A cysteine lay in the middle of the site, on a helix of the target, a DUF1493 family protein from Bacteroidota. It shared that helical face with an isoleucine and acidic side chains, and loops completed the surface. The binder was a 75-residue minibinder. All structures and binding effects described here were computed, and would need confirming by experiment.

Target sequence: MEDLKFEMLISFIRGEIGEFHLEIKKDTLIEDELGVTGDDGIELICNYSKQFNVDITDFKFDKYFYPEPGIFNALKKTISPIRINDLYNGMINGKLL

Starting binder: SIMDFLGPEEQKVMVKYLKRMLAKILRFLKAYYESGRLSRKNYINLVKSAIRRYEAMGLTKEEIEKVIEKVKKEN

Computed backbone of the complex, before any changes:
Amino acid sequence: MEDLKFEMLISFIRGEIGEFHLEIKKDTLIEDELGVTGDDGIELICNYSKQFNVDITDFKFDKYFYPEPGIFNALKKTISPIRINDLYNGMINGKLL
Amino acid sequence: SIMDFLGPEEQKVMVKYLKRMLAKILRFLKAYYESGRLSRKNYINLVKSAIRRYEAMGLTKEEIEKVIEKVKKEN
């Protein structure tokens, strides 16, 4: 396996969140499994864009990192969550949607 | 807001903390926008979202405007 981009992404994620032991895979949920929410999510995506030169001009930050108020937080799991694989594909395509 | 459960001294500490955190994210967003890494639409929406969130956490509109003004002047 020679996919250095994926290993670079994982190394970046571990450095950003301070997690060095949890298994991180392509299907890992950035919010629910890695605990990255709110302002931390904005910072992660912006730093990812800078590190890997990924265009984030069309990325919908408020869709992924700012849950709707009240009871709709309990329904958040029905919204398409952001995964490691989404960031990996952004590196391949040069753009995160 | 969380402020409703705090005594006066705790509220003062929380206001300072929230203002510092708001300034941090606004500086971050401004730097990324000015470097061309955020679209104007994304930048505006994220600033508006930050204002709503920090007001919901207990900052007054006046306190938020002071932070925004401070960050604007730092260039």

The binder's first helix laid I25, F28 and Y32 along the target helix from D39 to K50, with the cysteine, C46, beneath the two rings. A loop carried binder R37 and L38, and the second helix presented N42, L46, R53 and Y54. Each mutant was made from the best variant so far, the working design, and compared with it.

The first mutant combined N42L and Y54Q. Binder N42 had hydrogen-bonded to the backbone of target I56 and T57, and Y54 to target D39. The pair made the binder bind worse in the prediction. No reliable pose emerged, but leucine has no side-chain amide to offer a backbone, and glutamine has less reach than tyrosine, so either could have been responsible.

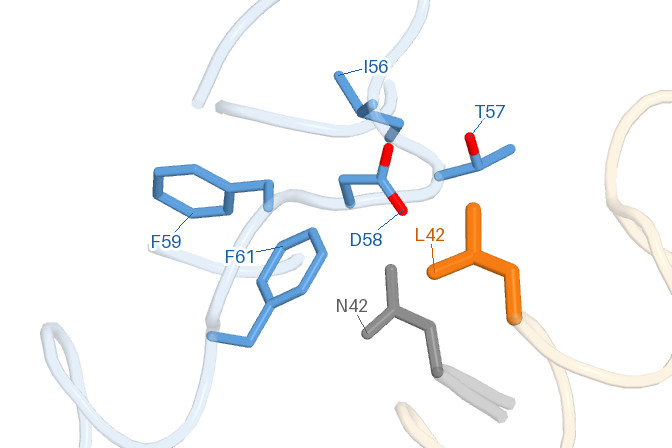
Binder N42L beside target I56, T57 and F61, with the old side chain gray, the new one orange and target residues blue. Throughout, dashed lines are the polar contacts of just the one model drawn; a bond that most other predictions lack is treated as absent in the text.

S49G removed a serine on the binder's second helix that only grazed target Y66. The modelled grip neither tightened nor loosened appreciably, and the serine stayed. Glycine brushed target D62 and Y66, apparently exchanging one marginal contact for another.

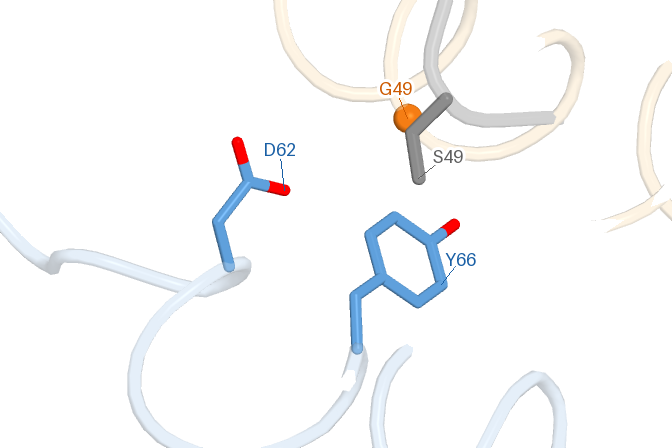
Binder S49G near target D62 and Y66.

F28S replaced the binder ring that lay across target E43, C46 and N47. Introducing it lowered the predicted affinity. The mutant could not be placed with confidence; a small, polar serine would presumably leave that stretch of helix uncovered.

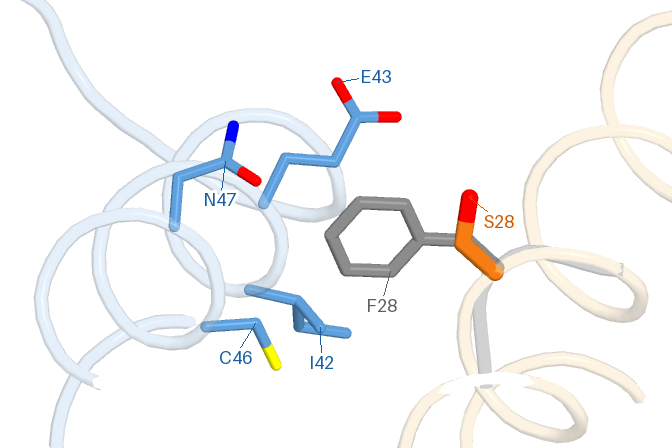
Binder F28S, overlaid on the earlier pose, with target E43, C46 and N47.

In the binder's loop, R37Y changed an arginine that rested against target K50. According to the prediction, this variant bound better, and it became the working design. Tyrosine also leaned on K50, and elsewhere binder S49 gained a hydrogen bond to target D62. A neutral ring can cover a lysine's aliphatic stem without bringing like charges together, which may have helped in this setting.

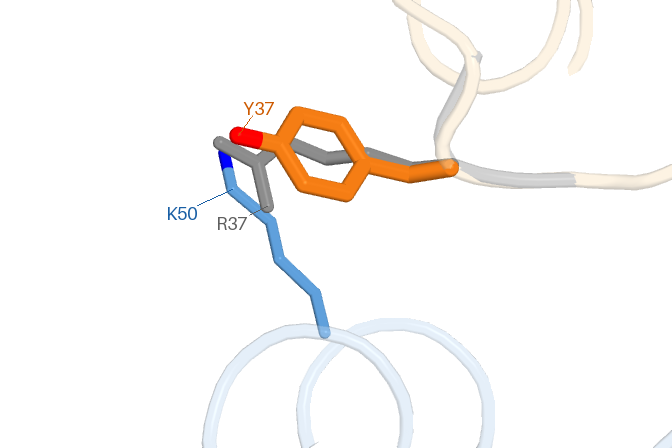
Binder R37Y at target K50, with the old binder overlaid on the new pose.

F28L put leucine in place of the phenylalanine, which now contacted target E43 and C46. It made the computed binding far worse, with no trustworthy pose. Taken with the serine result, this suggested that hydrophobicity alone was insufficient and that the breadth of the flat ring mattered.

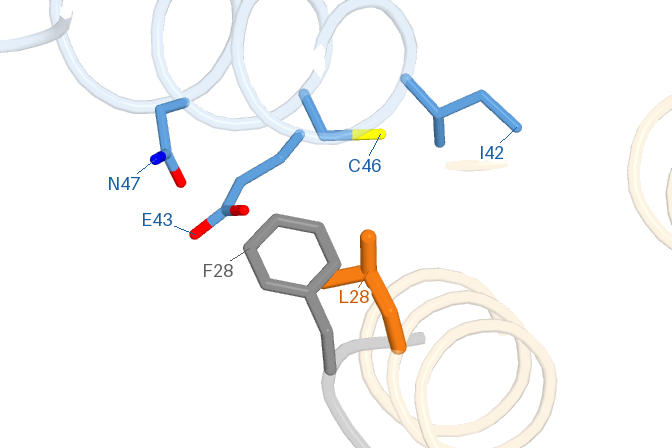
Binder F28L facing target I42, E43, C46 and N47.

L46R and R53K came together on the second helix. Binder L46 had nestled against target I42 and F61, while R53 formed a salt bridge with target D39 and lay against Y66 and P67. The predicted grip loosened greatly, and no clear pose remained. Burying a charge among hydrophobic residues is usually costly, and lysine lacks arginine's flat guanidinium group, but the two effects could not be separated.

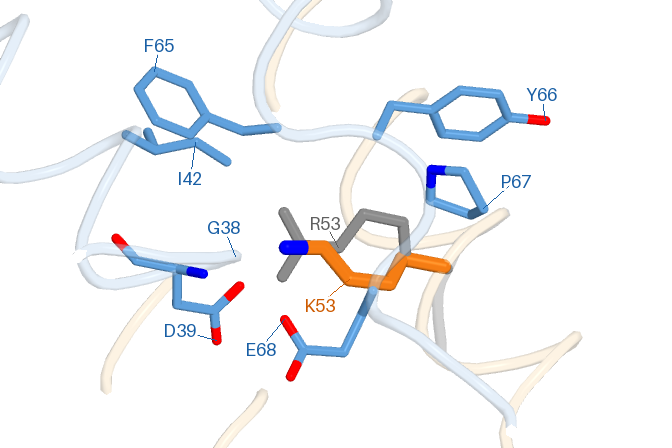
Binder R53K, overlaid on the earlier pose, with target D39, Y66 and P67.

R53E, on its own, reversed the charge of that same arginine between target D39 and Y66. Introducing it sharply lowered the expected affinity. The complex was too uncertain to read, though the likely cause was simple: glutamate would face an aspartate, replacing attraction with repulsion.

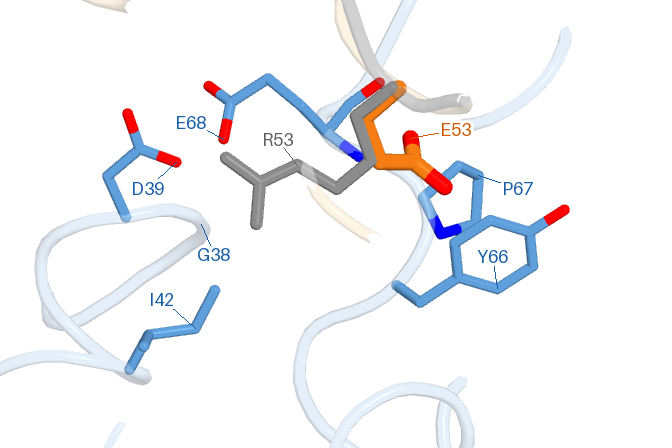
Binder R53E, superimposed on the earlier pose, near target D39 and Y66.

The next mutant paired L38E with R53I. Binder L38 had only light contact with target C46 and I56, while R53 held its bridge to D39. According to the prediction, the variant bound far worse than the working design, and its placement was unresolved. Isoleucine cannot form the salt bridge, and a carboxylate near target I56 may have added a penalty of its own.

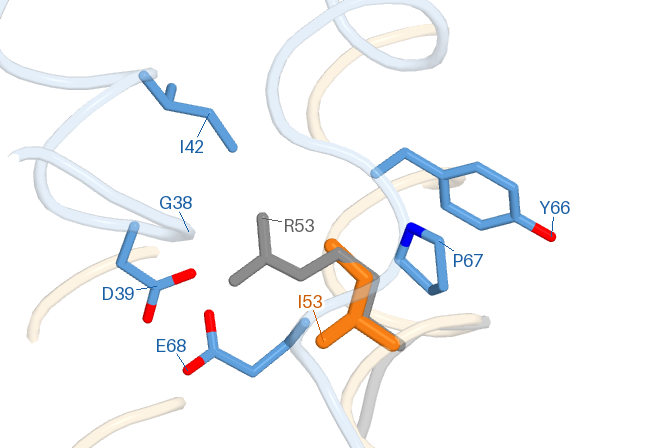
Binder R53I, set on the earlier pose, with target D39, I42 and Y66.

S49Q and M57A altered the binder serine bonded to target D62 and a methionine lying against target E68. Together they made the modelled binding worse. Glutamine merely skimmed target F61 and D62, without the hydrogen bond, and alanine made no lasting contact. The extra bulk at 49 or either lost interaction could have accounted for it.

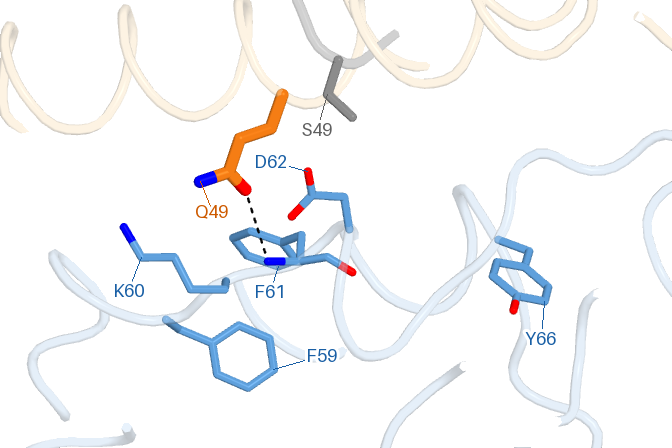
Binder S49Q beside target F61, D62 and Y66.

I25K was combined with R53K. Binder I25 had sat against target D39 and I42, and R53 paired with the same aspartate. The computed grip loosened markedly, leaving no dependable pose. Lysine was probably a poor partner for target I42, although R53K, now present in two heavy losses and never tested alone, might have explained both.

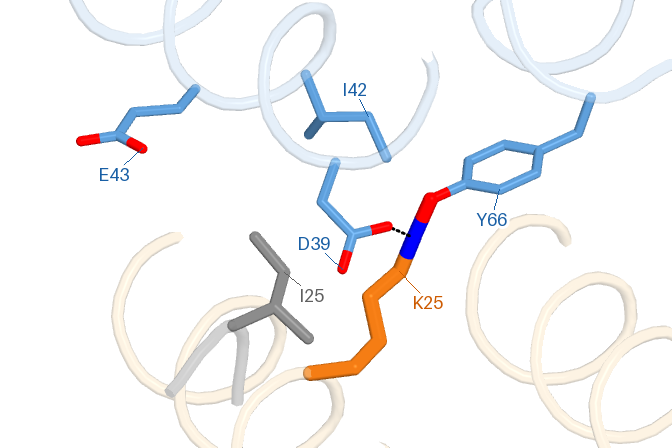
Binder I25K near target D39, I42 and E43.

N45S and S49G trimmed two side chains a turn apart on the binder's second helix. N45 had no steady partner, and S49 hydrogen-bonded to target D62. Introducing both raised the predicted affinity greatly, and they joined Y37 in the working design. S45 just reached target D62, G49 just reached Y66, and binder N42 now packed against target T57. These modest contacts hardly explained so large a gain. Smaller residues may have let the helix settle better, but S49G alone had been neutral earlier, so any benefit from glycine seemed to depend on its surroundings.

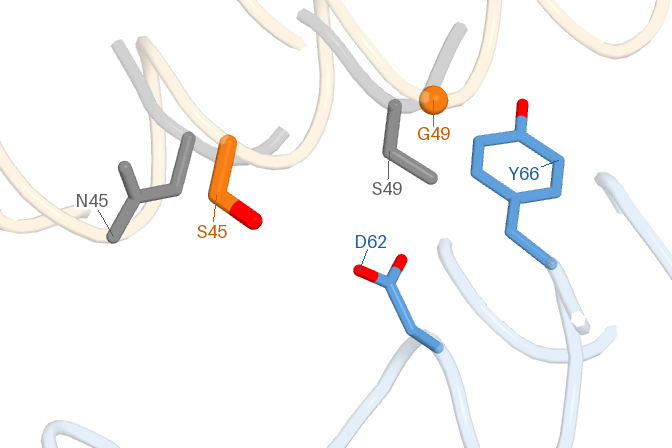
Binder N45S and S49G opposite target D62 and Y66.

V15S and Y37R changed a first-helix valine with no steady target contact and returned the tyrosine on target K50 to arginine. This variant was predicted to bind far worse than the working design. R37 still touched K50 and hydrogen-bonded to the backbone of the target's own S49. Binder Y32 and N42 gained backbone hydrogen bonds but lost their packing on target N47 and T57, respectively, while binder K41 lost a salt bridge to target D58 and approached the positive K60. The cost may have lain in these scattered adjustments, and could not be assigned to one change.

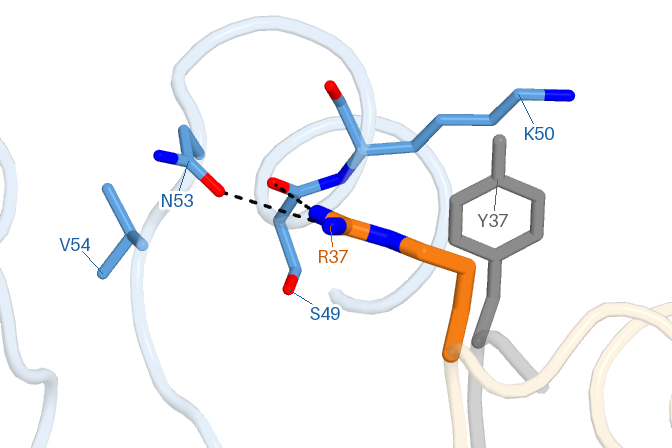
Binder Y37R with target S49, K50, N53 and V54.

S45R and Y54N replaced the binder serine grazing target D62 and the tyrosine bonded to target D39. They made the predicted binding far worse. Arginine found only glancing contacts with target T57 and F59, and asparagine had no stable partner. Both mutants that shortened Y54 had now lost ground, consistent with a need to reach D39, though each carried a second change.

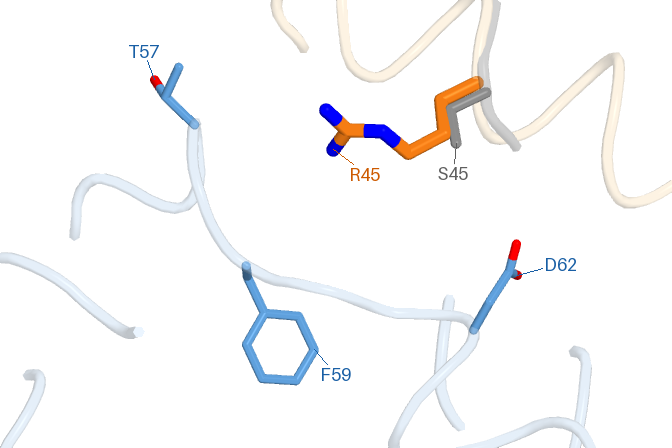
Binder S45R near target T57, F59 and D62.

V15S appeared again, this time with L29I. Binder V15 had no regular contact, and L29 only brushed target I42. The modelled grip tightened, and both changes were carried forward. Neither new residue steadily touched the target, yet binder L38 gained packing on target C46, and binder N42 and R52 gained hydrogen bonds to the backbone of target T57 and Y66, respectively. The effect was presumably indirect, perhaps through how the binder's helices sat together.

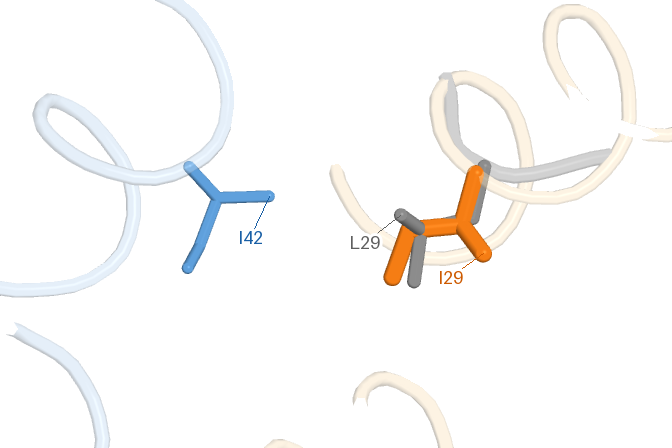
Binder L29I beside target I42.

S45K and G49V enlarged the two small binder residues that lightly touched target D62 and Y66. Introducing them lowered the computed affinity steeply. Lysine skimmed target T57 and F59, and valine pressed against D62. Binder L38 came off target C46, K41 lost its bridge to target D58, and N42 lost its bond to the backbone of target I56. Added bulk probably disturbed the seating of the helix, in keeping with the mutants containing Q49 and R45.

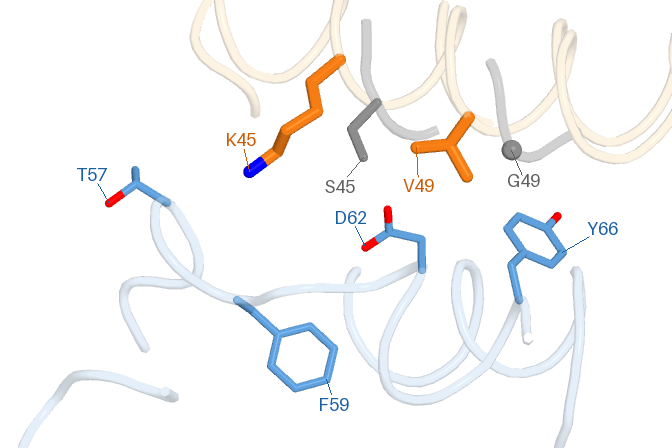
Binder S45K and G49V with target T57, F59, D62 and Y66.

Y32K and Y37D exchanged two binder tyrosines for charged residues. Y32 had covered target C46, N47 and K50 and hydrogen-bonded to N47, while Y37 rested on K50. According to the prediction, the variant bound far worse than the working design. K32 kept only the C46 contact, and D37 formed a salt bridge with K50. The binder shifted, bringing its I2 against target F72 and separating its K41 and N42 from target D58 and T57. The new ion pair apparently could not repay the lost aromatic packing and altered seating.

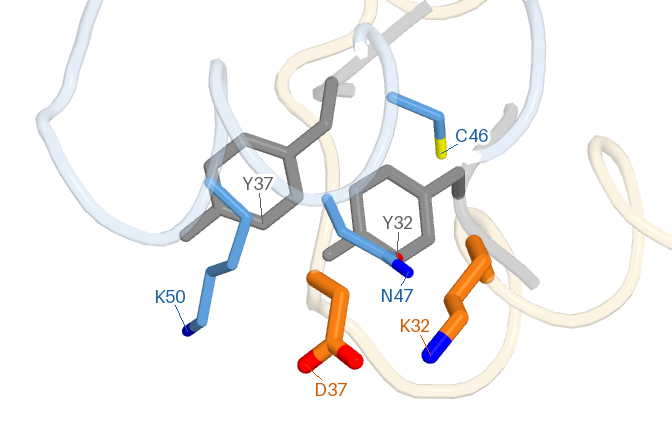
Binder Y32K and Y37D against target C46, N47 and K50.

Y37R was then made alone, again replacing the ring on target K50. In the prediction it made the binder bind about the same, and tyrosine was retained. Arginine still lay against K50. Binder L38 gained contacts with target I56 and F61, and S39 with target T57, perhaps offsetting the loss of Y32's packing on target N47, K41's salt bridge and N42's bond to target I56. Tyrosine's advantage thus seemed to depend on the rest of the sequence.

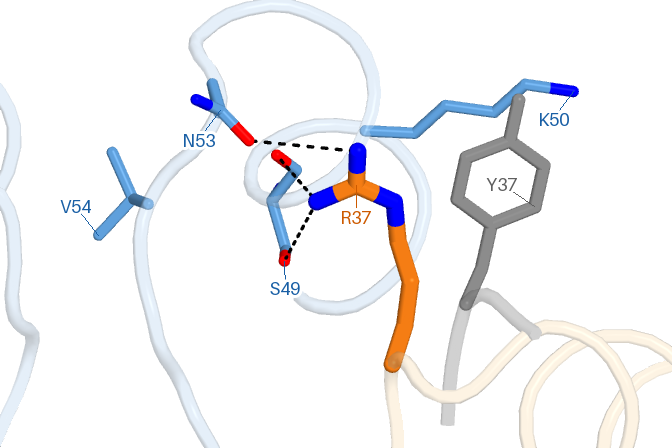
Binder Y37R beside target K50 and neighbouring S49, N53 and V54.

The best design overall carried V15S, L29I, R37Y, N45S and S49G. It was predicted to bind far better than the start, with a confidently modelled interface.

Final binder: SIMDFLGPEEQKVMSKYLKRMLAKILRFIKAYYESGYLSRKNYISLVKGAIRRYEAMGLTKEEIEKVIEKVKKEN

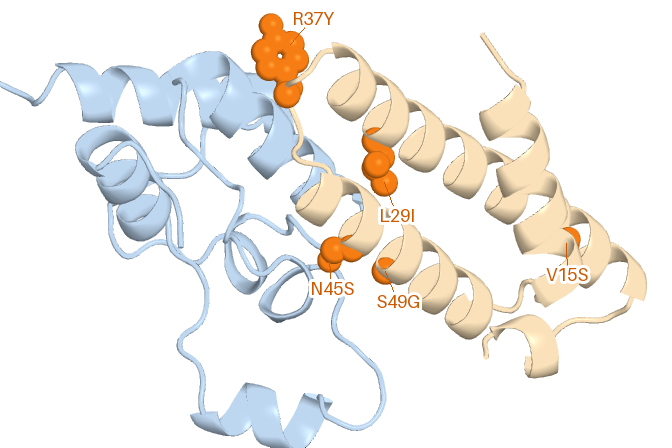
The final complex, with the target pale blue, the binder pale orange and side chains that differ from the start as orange spheres.

Along the target helix, the predictions favored a hydrophobic and aromatic binder face: I25 against target I42, a full ring at F28 over target E43, C46 and N47, and Y32 spanning target C46 to K50. Tyrosine at binder position 37 matched or bettered arginine. On the second helix, they favored N42 bonding to the target backbone at I56 and T57, a nonpolar L46 against target I42, F61 and Y66, and R53 and Y54 both reaching target D39. Binder K41 added a salt bridge to target D58, and R52 to target D62 and E68. Single changes supported F28 and R53 most directly; the case for the other conserved positions rested on paired changes or modelled contacts.

The predictions also preferred small residues at binder positions 45 and 49, with serine and glycine together faring best. They disfavored shrinking F28 or reversing the charge of R53 and, less separably, putting charges at binder positions 25, 32, 38 or 46, shortening Y54, or adding bulk where the second helix passed target D62.